Fitting a nanobody to a greasy patch with acidic edges

A binder at this site had to cover hydrocarbon side chains on a helix and neighbouring strands while accommodating the carboxylates beside them. Burying hydrocarbon generally pays, whereas burying a charge without a partner costs. The target was a carboxypeptidase regulatory-like domain-containing protein from Burkholderiales, and the binder was a nanobody. Every structure and outcome here reflects a computational prediction of the interface, with nothing measured at the bench.

Target: MDEVAAIKQLVTHYPLELEFARHAATKNEYVSDVKVIIKDHTNKTVLNATSDGPFMLVKLPQGRYAVSTERNGVSQQRAANVTPGQHERLLFLWPQ

Starting nanobody: QVQLQESGGGLVQAGGSLRLSCAASGRTFSLYSMGWFRQAPGKEREFVTAIRSSDGSTNYADSVKGRFTISRDNAKNTAYLQMNSLKPEDTAVYYCAGVPIFVYNPRGDYVYWGQGTQVTVSS

Here is the predicted structure of the unmutated complex.
């Protein structure tokens, strides 16, 4: 899959990677069209987008963020801490 | 690495037309959303138009709607900007830019940039 190869080439340039999947009968399956809202520590929205695929690479200043995702009416929220020189990966997993 | 090269710029009379091309080298052109930007002397670079890789949807700055059309040909790894009804205020260096569909920059920054091609519209 060309998307995975392109992501590996860019990973060191982006502090935050979001991955989206669902439970399936034999193993988790990647999903797309996930609505994503990221807010900074002052509760200001810094990203509001819908994913085109199962990955997002996000460039953000150093700091703490709330990452909210929604798929098929099911919402999740995870914290992210963007740190210089590090790459944080968050997996969001839906029951179906 | 992706390298972008613009062509098709030049001198044209007001009311005329030009077609700019942006040839991309490297792999996976189909994973890139492509955009055109321009910068007039003494001004900041401004957005002109973009075309998304995933669904081919387009977005245009208000100043060019109805006159400019962006398109792409993935088989040739090329994006195009058709500029019609040109005005002297369209005079600028035009830059092609690309960003992978999975990259989300809050400021809308593009990842890869061409070196620019001059468009001059005389009255």
């Amino acid at each position: 899959m060309d998307e995975v190869a392109a992501i590996k080439q860019l990973v060191t340039h982006y502090p935050l990677e979001l991955e989206f999947a669902r439970h399936a009968a034999t193993k988790n399956e990647y999903v797309s069209d996930v609505k994503v809202i990221i807010k900074d520590h002052t509760n200001k929205t810094v990203l509001n987008a819908t994913s085109d695929g199962p990955f997002m690479l996000v460039k953000l200043p150093q700091g703490r963020y709330a990452v909210s995702t929604e798929r098929n009416g099911v919402s999740q929220q995870r914290a992210a801490n963007v740190t210089p020189g590090q790459h944080e990966r968050l997996l969001f997993l839906w029951p179906q | 690495q992706v390298q972008l090269q613009e062509s098709g710029g030049g001198l044209v009379q007001a009311g005329g037309s030009l077609r700019l091309s942006c040839a991309a080298s490297g792999r996976t052109f189909s994973l890139y959303s492509m955009g055109w930007f321009r910068q007039a002397p003494g001004k900041e670079r401004e957005f002109v138009t973009a075309i998304r890789s995933s669904d081919g949807s387009t977005n245009y700055a208000d100043s060019v709607k109805g006159r400019f059309t962006i398109s792409r040909d993935n088989a040739k790894n090329t994006a195009y900007l058709q500029m019609n009804s040109l005005k002297p205020e369209d005079t600028a260096v035009y830059y092609c830019a690309g960003v992978p569909i999975f990259v989300y920059n809050p400021r809308g920054d593009y990842v890869y940039w061409g070196q620019g091609t001059q468009v001059t519209v005389s009255s």

Numbering runs sequentially along each chain, with no antibody scheme. In the starting model, binder F102 in CDR3 lay against target E3, A6, I7, L10, F55 and L57. Binder V103 touched target Y14 and L57, while binder Y104 covered target L47, A49 and M56. From CDR2, binder R52 formed a salt bridge with target D52. Each mutant was built on the best design so far, which I call the template, and all edits were in the binder.

The S53G/S54A variant was predicted to bind better. In CDR2, position 53 had no steady contact before or after, and A54 rested on target D52 as the serine had. Binder I101 lost its packing on that aspartate, so the contacts did not explain the gain. This mutant became the template.

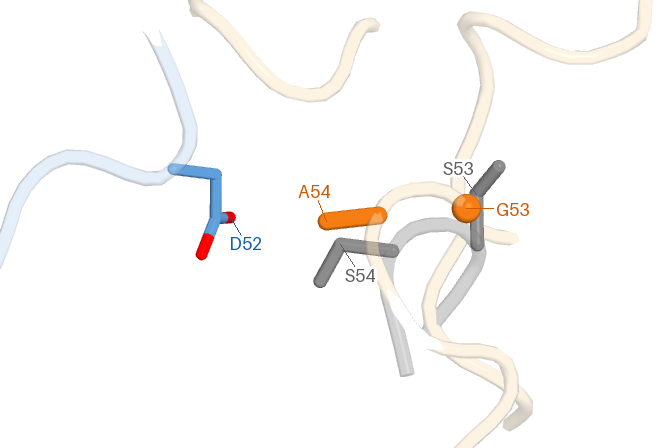
S53G and S54A near target D52, with old side chains in gray, new ones in orange and target residues in blue. The close-ups each come from a single predicted structure, whose polar contacts are dashed; a bond that most other predictions lack is treated as absent in the text.

For R52Y/V103P/Y104H, the predicted outcome was a large loss of affinity, with no reliable pose. Tyrosine could not supply R52's charge, and histidine offered less surface for target L47, A49 and M56. Proline also constrained the backbone between binder F102 and Y104, both of which had made main-chain hydrogen bonds to target L57. Any of these could have been responsible, and the template stayed.

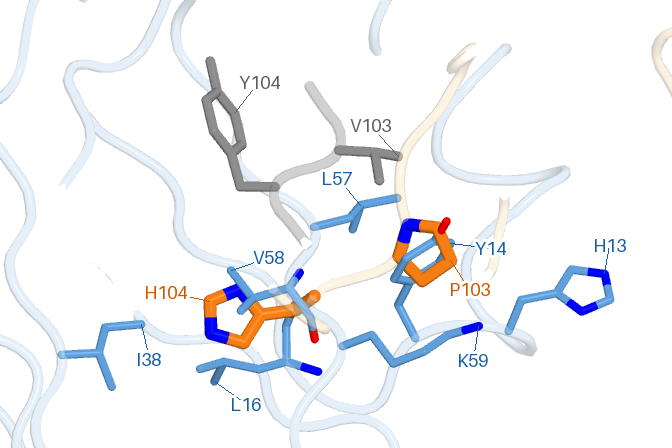
V103P and Y104H overlaid on the template's pose, with target Y14, L16, L57 and K59.

P100A/F102I/R107G in CDR3 was expected to lower affinity sharply, and the model could not place the binder with confidence. P100 had rested on target L10 and F102 on target I7, L10, F55 and L57, while R107 had no steady partner. A branched isoleucine may have fitted the ring's site poorly, and alanine and glycine may have loosened the loop.

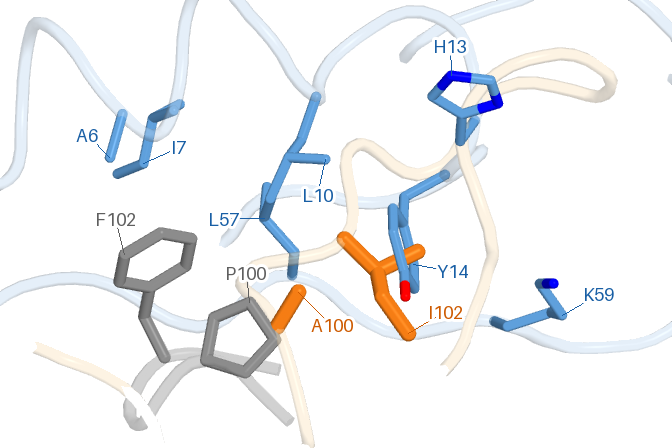
P100A and F102I overlaid on the template's pose, with target I7, L10, Y14 and L57.

Relative to the template, I101L/Y112R probably bound far worse, again without a trustworthy pose. These CDR3 residues had only grazed the target, I101 at D52 and Y112 at L10. Such light contacts did not account for so large a drop, although either residue might have supported the loop's shape.

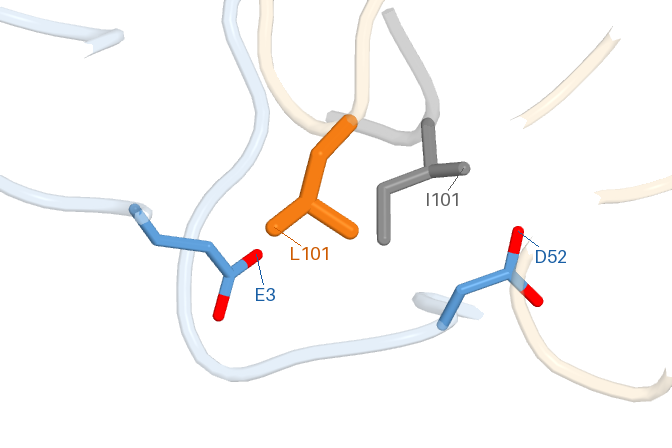
I101L overlaid on the template's pose, beside target E3 and D52.

As a result of F102L/P106N/V111F, predicted affinity fell steeply, and no dependable pose emerged. Binder P106 had merely brushed target V46, K59 and L60, and binder V111 had brushed target Y14. F102 had the most packing to lose, and leucine kept its greasiness without its flat face. That made it a suspect, though the edits were not separated.

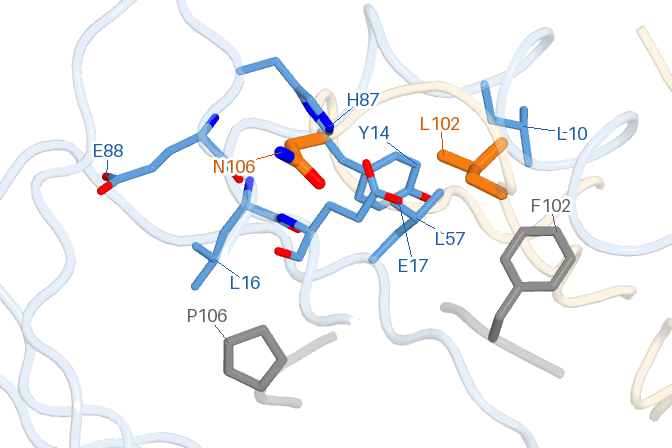
F102L and P106N overlaid on the template's pose, with target L10, Y14, L16 and L57.

F102Q/N105D/Y112S seemed in the model to strongly disfavor complex formation, leaving the pose uncertain. Glutamine offered a polar amide to the hydrophobic surface of target I7, L10, F55 and L57, a plausible mismatch. Binder N105 had only skimmed target Y14, L47 and K59, and binder Y112 had skimmed target L10.

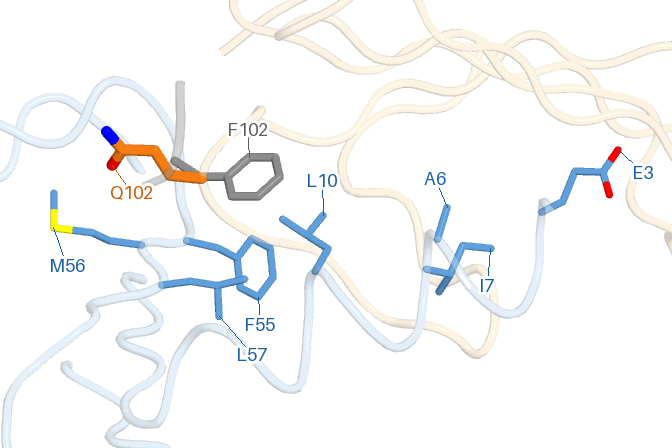
F102Q with target I7, L10, F55 and L57.

The R27N/T28N/P106V variant was predicted to bind worse, and its placement was unreliable. Neither CDR1 residue had a steady contact in the template, and P106 sat at the fringe near target V46, K59 and L60. Losing a positive charge near an acidic target or a loop-stiffening proline might have mattered, but the contacts gave no clear cause.

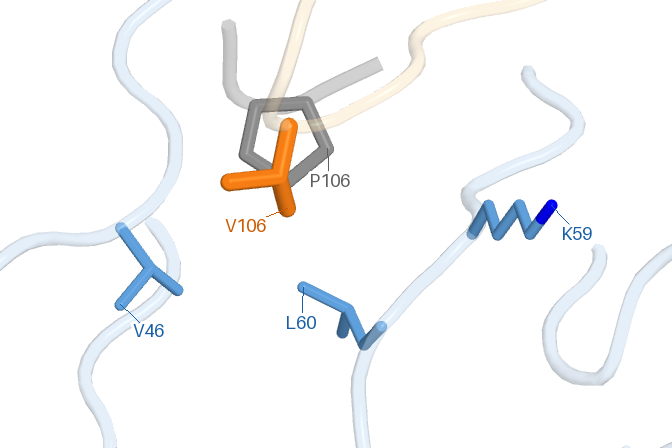
P106V near target V46, K59 and L60.

For R52K/A54R/D55N in CDR2, the predicted outcome was a gain of affinity. Lysine kept the salt bridge to target D52. Where alanine had simply leaned on D52, R54 also hydrogen-bonded to its backbone and reached target E3 for a salt bridge. N55 made no steady contact, but the edit removed a negative charge from a loop facing acids. Better charge matching was the likely reason, and all three edits entered the template.

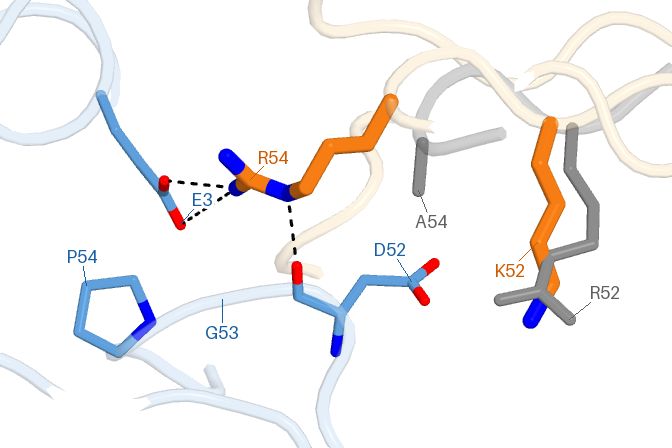
R52K and A54R with target E3, D52, G53 and P54.

R54N/I101V/F102Y was expected to lower affinity. N54 gave up the arginine's salt bridge and hydrogen bond, and V101 lost a faint contact with target D52. Y102 kept the main-chain bond to target L57 and gained a hydrogen bond to target E3, but no longer packed on target A6, L10 or L57. The pose shifted, bringing binder L31 onto the target helix and costing binder Y104 its contact with target M56 and its bond to the D52 backbone. The new contacts apparently did not repay those losses.

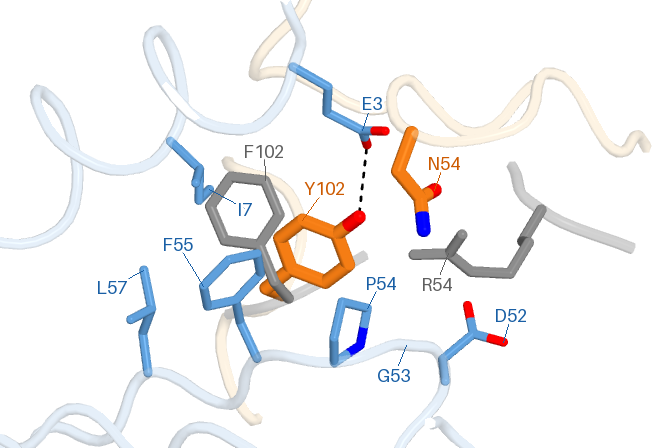
R54N and F102Y with target E3, I7, D52, F55 and L57.

Relative to the template, F102D/Y104E probably bound far worse, and the model found no convincing pose. The rings had covered hydrophobic surface from target I7 and L10 across to L47, A49 and M56. Carboxylates there would be costly to strip of water and could be repelled by target E3 and D52.

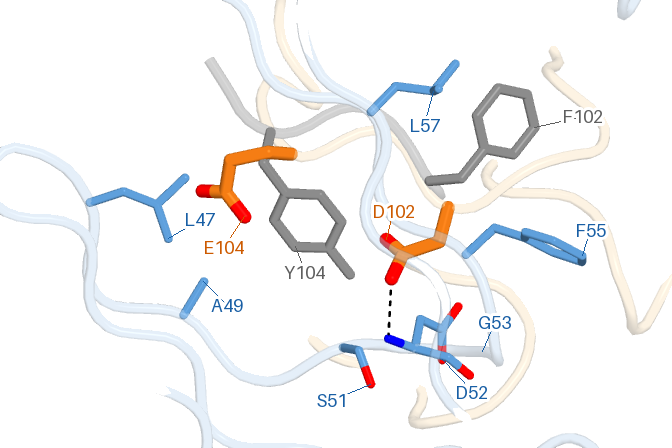
F102D and Y104E with target L47, A49, D52, F55 and L57.

As a result of G53S/R54S, which restored the starting serines, predicted affinity decreased. Position 53 still had no steady partner. S54 only grazed target D52, lacking the arginine's bond to that backbone and its salt bridge to target E3. This supported a role for R54, though the lost glycine could also have contributed.

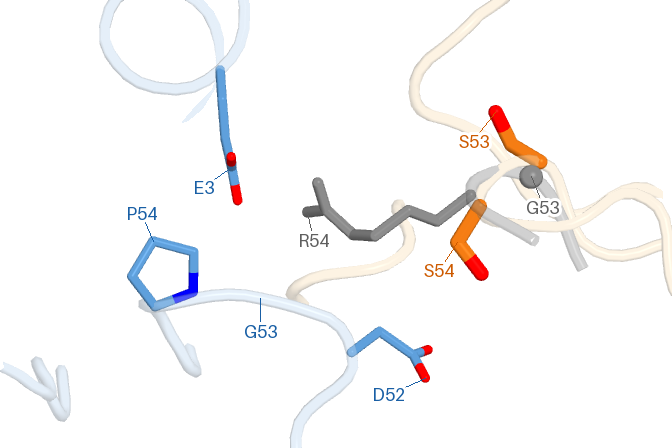
G53S and R54S with target E3, D52, G53 and P54.

F102D/Y104D seemed in the model to heavily disfavor the complex, and no credible pose remained. As with glutamate, an aspartate at binder position 104 offered little to target L47, A49 and M56. Shortening that acid brought no rescue while position 102 was also charged.

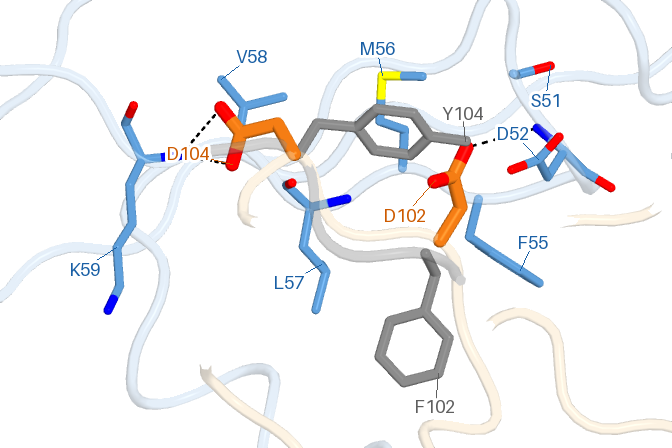
F102D and Y104D with target D52, F55, M56 and L57.

The L31F/F102Y/Y104F variant was predicted to bind far worse, with no settled pose. In CDR1, L31 had lain against target D2 and E3, where a ring might have been too bulky. The CDR3 edits added a hydroxyl to the ring facing target I7 and L10 and removed one from Y104, which had hydrogen-bonded to the target D52 backbone. Keeping both positions aromatic was not enough in this combination.

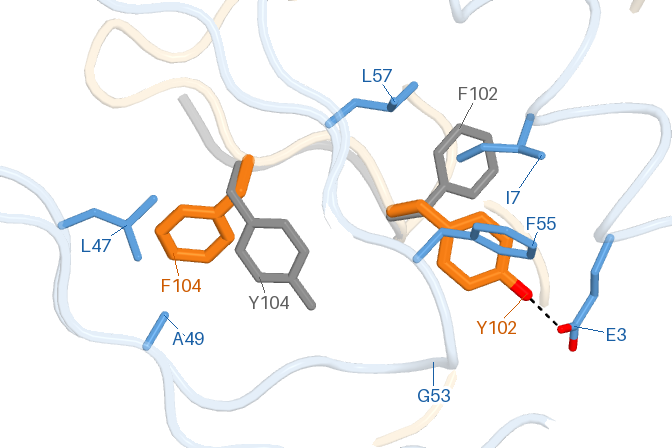
F102Y and Y104F with target E3, I7, L47, A49, F55 and L57.

For K52R/V99I/V103F, the predicted outcome was a large gain of affinity. V103 had touched only target Y14, whereas F103 spread over target I7, L10, V11, Y14 and L57. I99 reached target L10, which the valine had not, and R52 added packing to its salt bridge with target D52. The pose shifted, binder N55 found the target T50 backbone, and binder I101 settled on target D52. Meanwhile, binder R54 lost its bridge to target E3, and binder F102 left target E3 and A6. Fuller burial of the hydrophobic patch probably outweighed these losses, though no edit was tested alone. This mutant became the template.

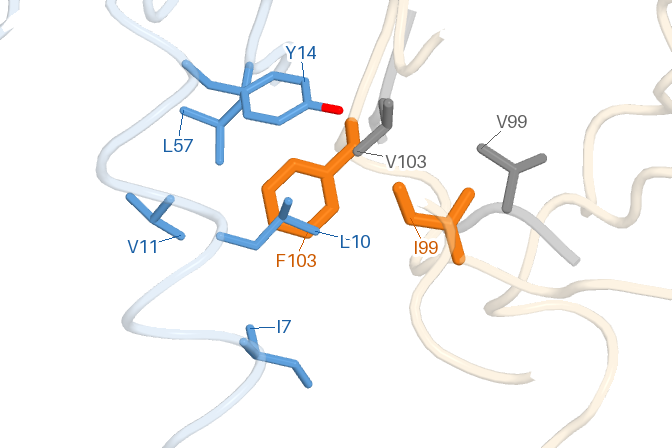
V99I and V103F with target I7, L10, V11, Y14 and L57.

R54P/I101E was expected to reduce affinity greatly. P54 still rested on target D52, but E101 put a negative charge close to that aspartate, where isoleucine had packed. Binder Y104 and N105 also lost hydrogen bonds to the target K59 backbone. Repulsion was a likely cause, perhaps compounded by losing the arginine's charge.

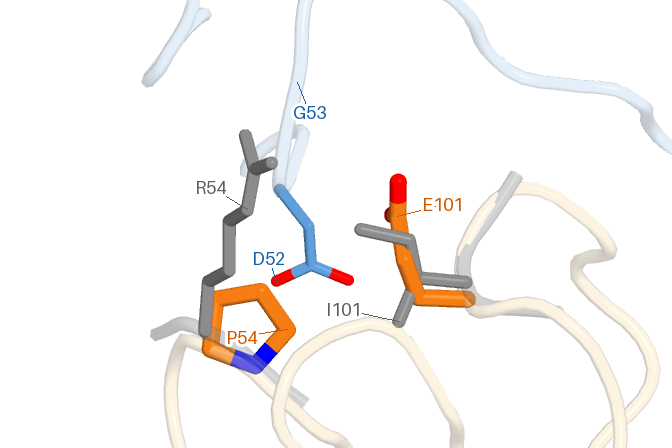
R54P and I101E beside target D52 and G53.

Relative to the template, R52N/D109H probably bound far worse. N52 scarcely reached target D52 and could not form its salt bridge. In CDR3, D109 had paired with target K59 and hydrogen-bonded to target Y14. H109 stayed on target L10 and Y14 and gained a bond to target H13, but lost the K59 pairing. The pose moved, and the new contacts apparently could not replace the missing ion pairs.

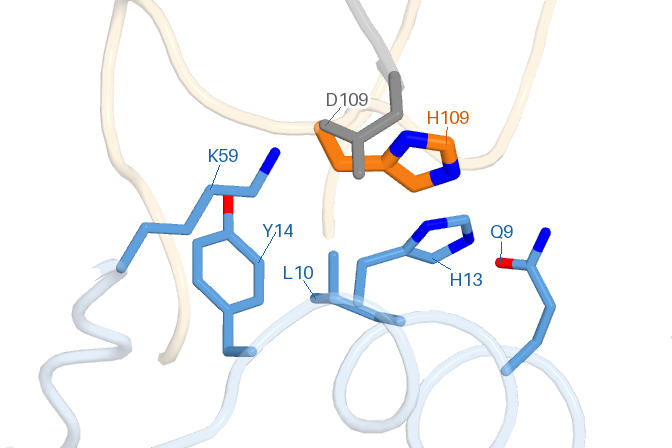
D109H with target L10, H13, Y14 and K59.

As a result of N55T/Y112L, predicted affinity increased. N55 had bonded to the target T50 backbone and touched target D52, while T55 packed on both and hydrogen-bonded to D52 through its side chain and main chain. L112 kept the tyrosine's packing on target E3 without its hydrogen bond, and binder Y32 now bonded to E3 instead. Binder R54 also gained a main-chain bond to target D52. A closer CDR2 fit plausibly helped, and both edits were carried forward.

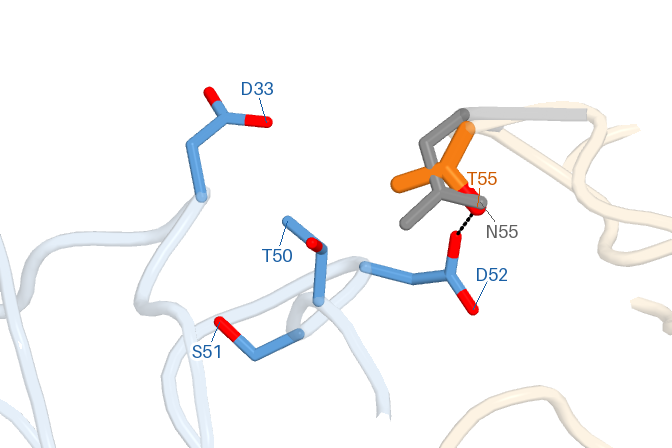
N55T with target D33, T50, S51 and D52.

R52S/P100V/N105K seemed in the model to strongly disfavor binding, and the pose became unreliable. Serine could not replace the salt bridge to target D52. The other edits removed a proline resting on target I7 and an asparagine hydrogen-bonded to target Y14, so the cause could not be narrowed to one position.

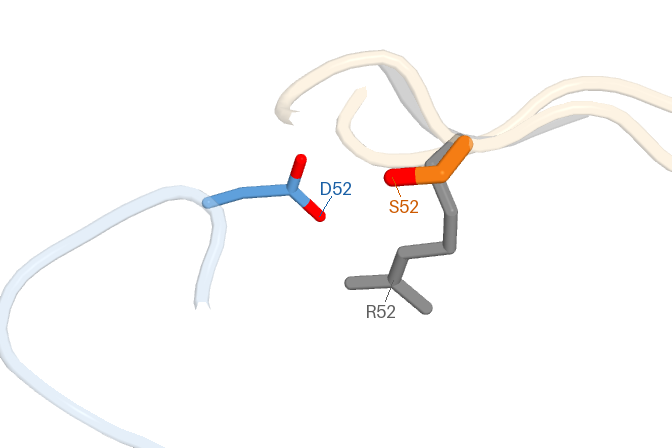
R52S overlaid on the template's pose, beside target D52.

The best design overall was therefore the N55T/Y112L mutant, which differed from the start by S53G/S54R/D55T/V99I/V103F/Y112L. It was predicted to bind far better than the starting nanobody, with a confidently modelled interface in which binder R54 now formed a salt bridge with target D33.

Final nanobody: QVQLQESGGGLVQAGGSLRLSCAASGRTFSLYSMGWFRQAPGKEREFVTAIRGRTGSTNYADSVKGRFTISRDNAKNTAYLQMNSLKPEDTAVYYCAGIPIFFYNPRGDYVLWGQGTQVTVSS

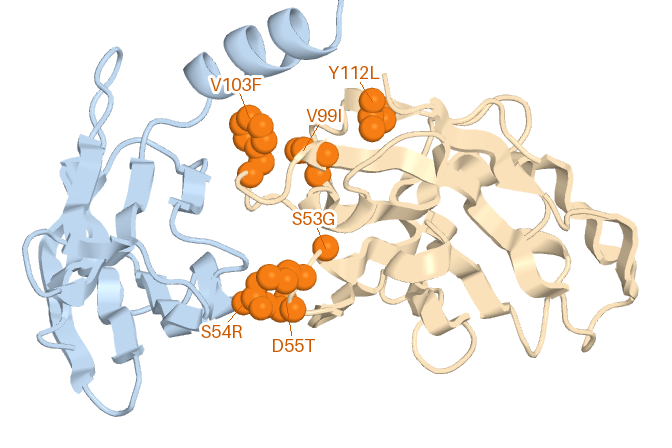
The final complex, with the target in pale blue, the binder in pale orange and side chains that differ from the start as orange spheres.

For this target, the predictions favored an aromatic run in CDR3. Binder F102 and F103 covered the hydrophobic patch of target I7, L10, V11, Y14, F55 and L57, Y104 lay over target A49 and M56, and the backbone at positions 102 and 104 paired with target L57. Around target D52, they favored arginine or lysine at binder position 52, arginine at 54, threonine at 55 and isoleucine at 101. At the rim, binder D109 met target K59, and binder N105 and Y32 hydrogen-bonded to target Y14 and E3, respectively.

The predictions argued against acids at binder positions 101, 102 and 104, a neutral residue at 52, and replacing the prolines at 100 and 106. Every mutant that replaced F102 or Y104 also fared worse, even with another aromatic. Because the edits always came in groups, these preferences were inferences from combinations and their modelled contacts.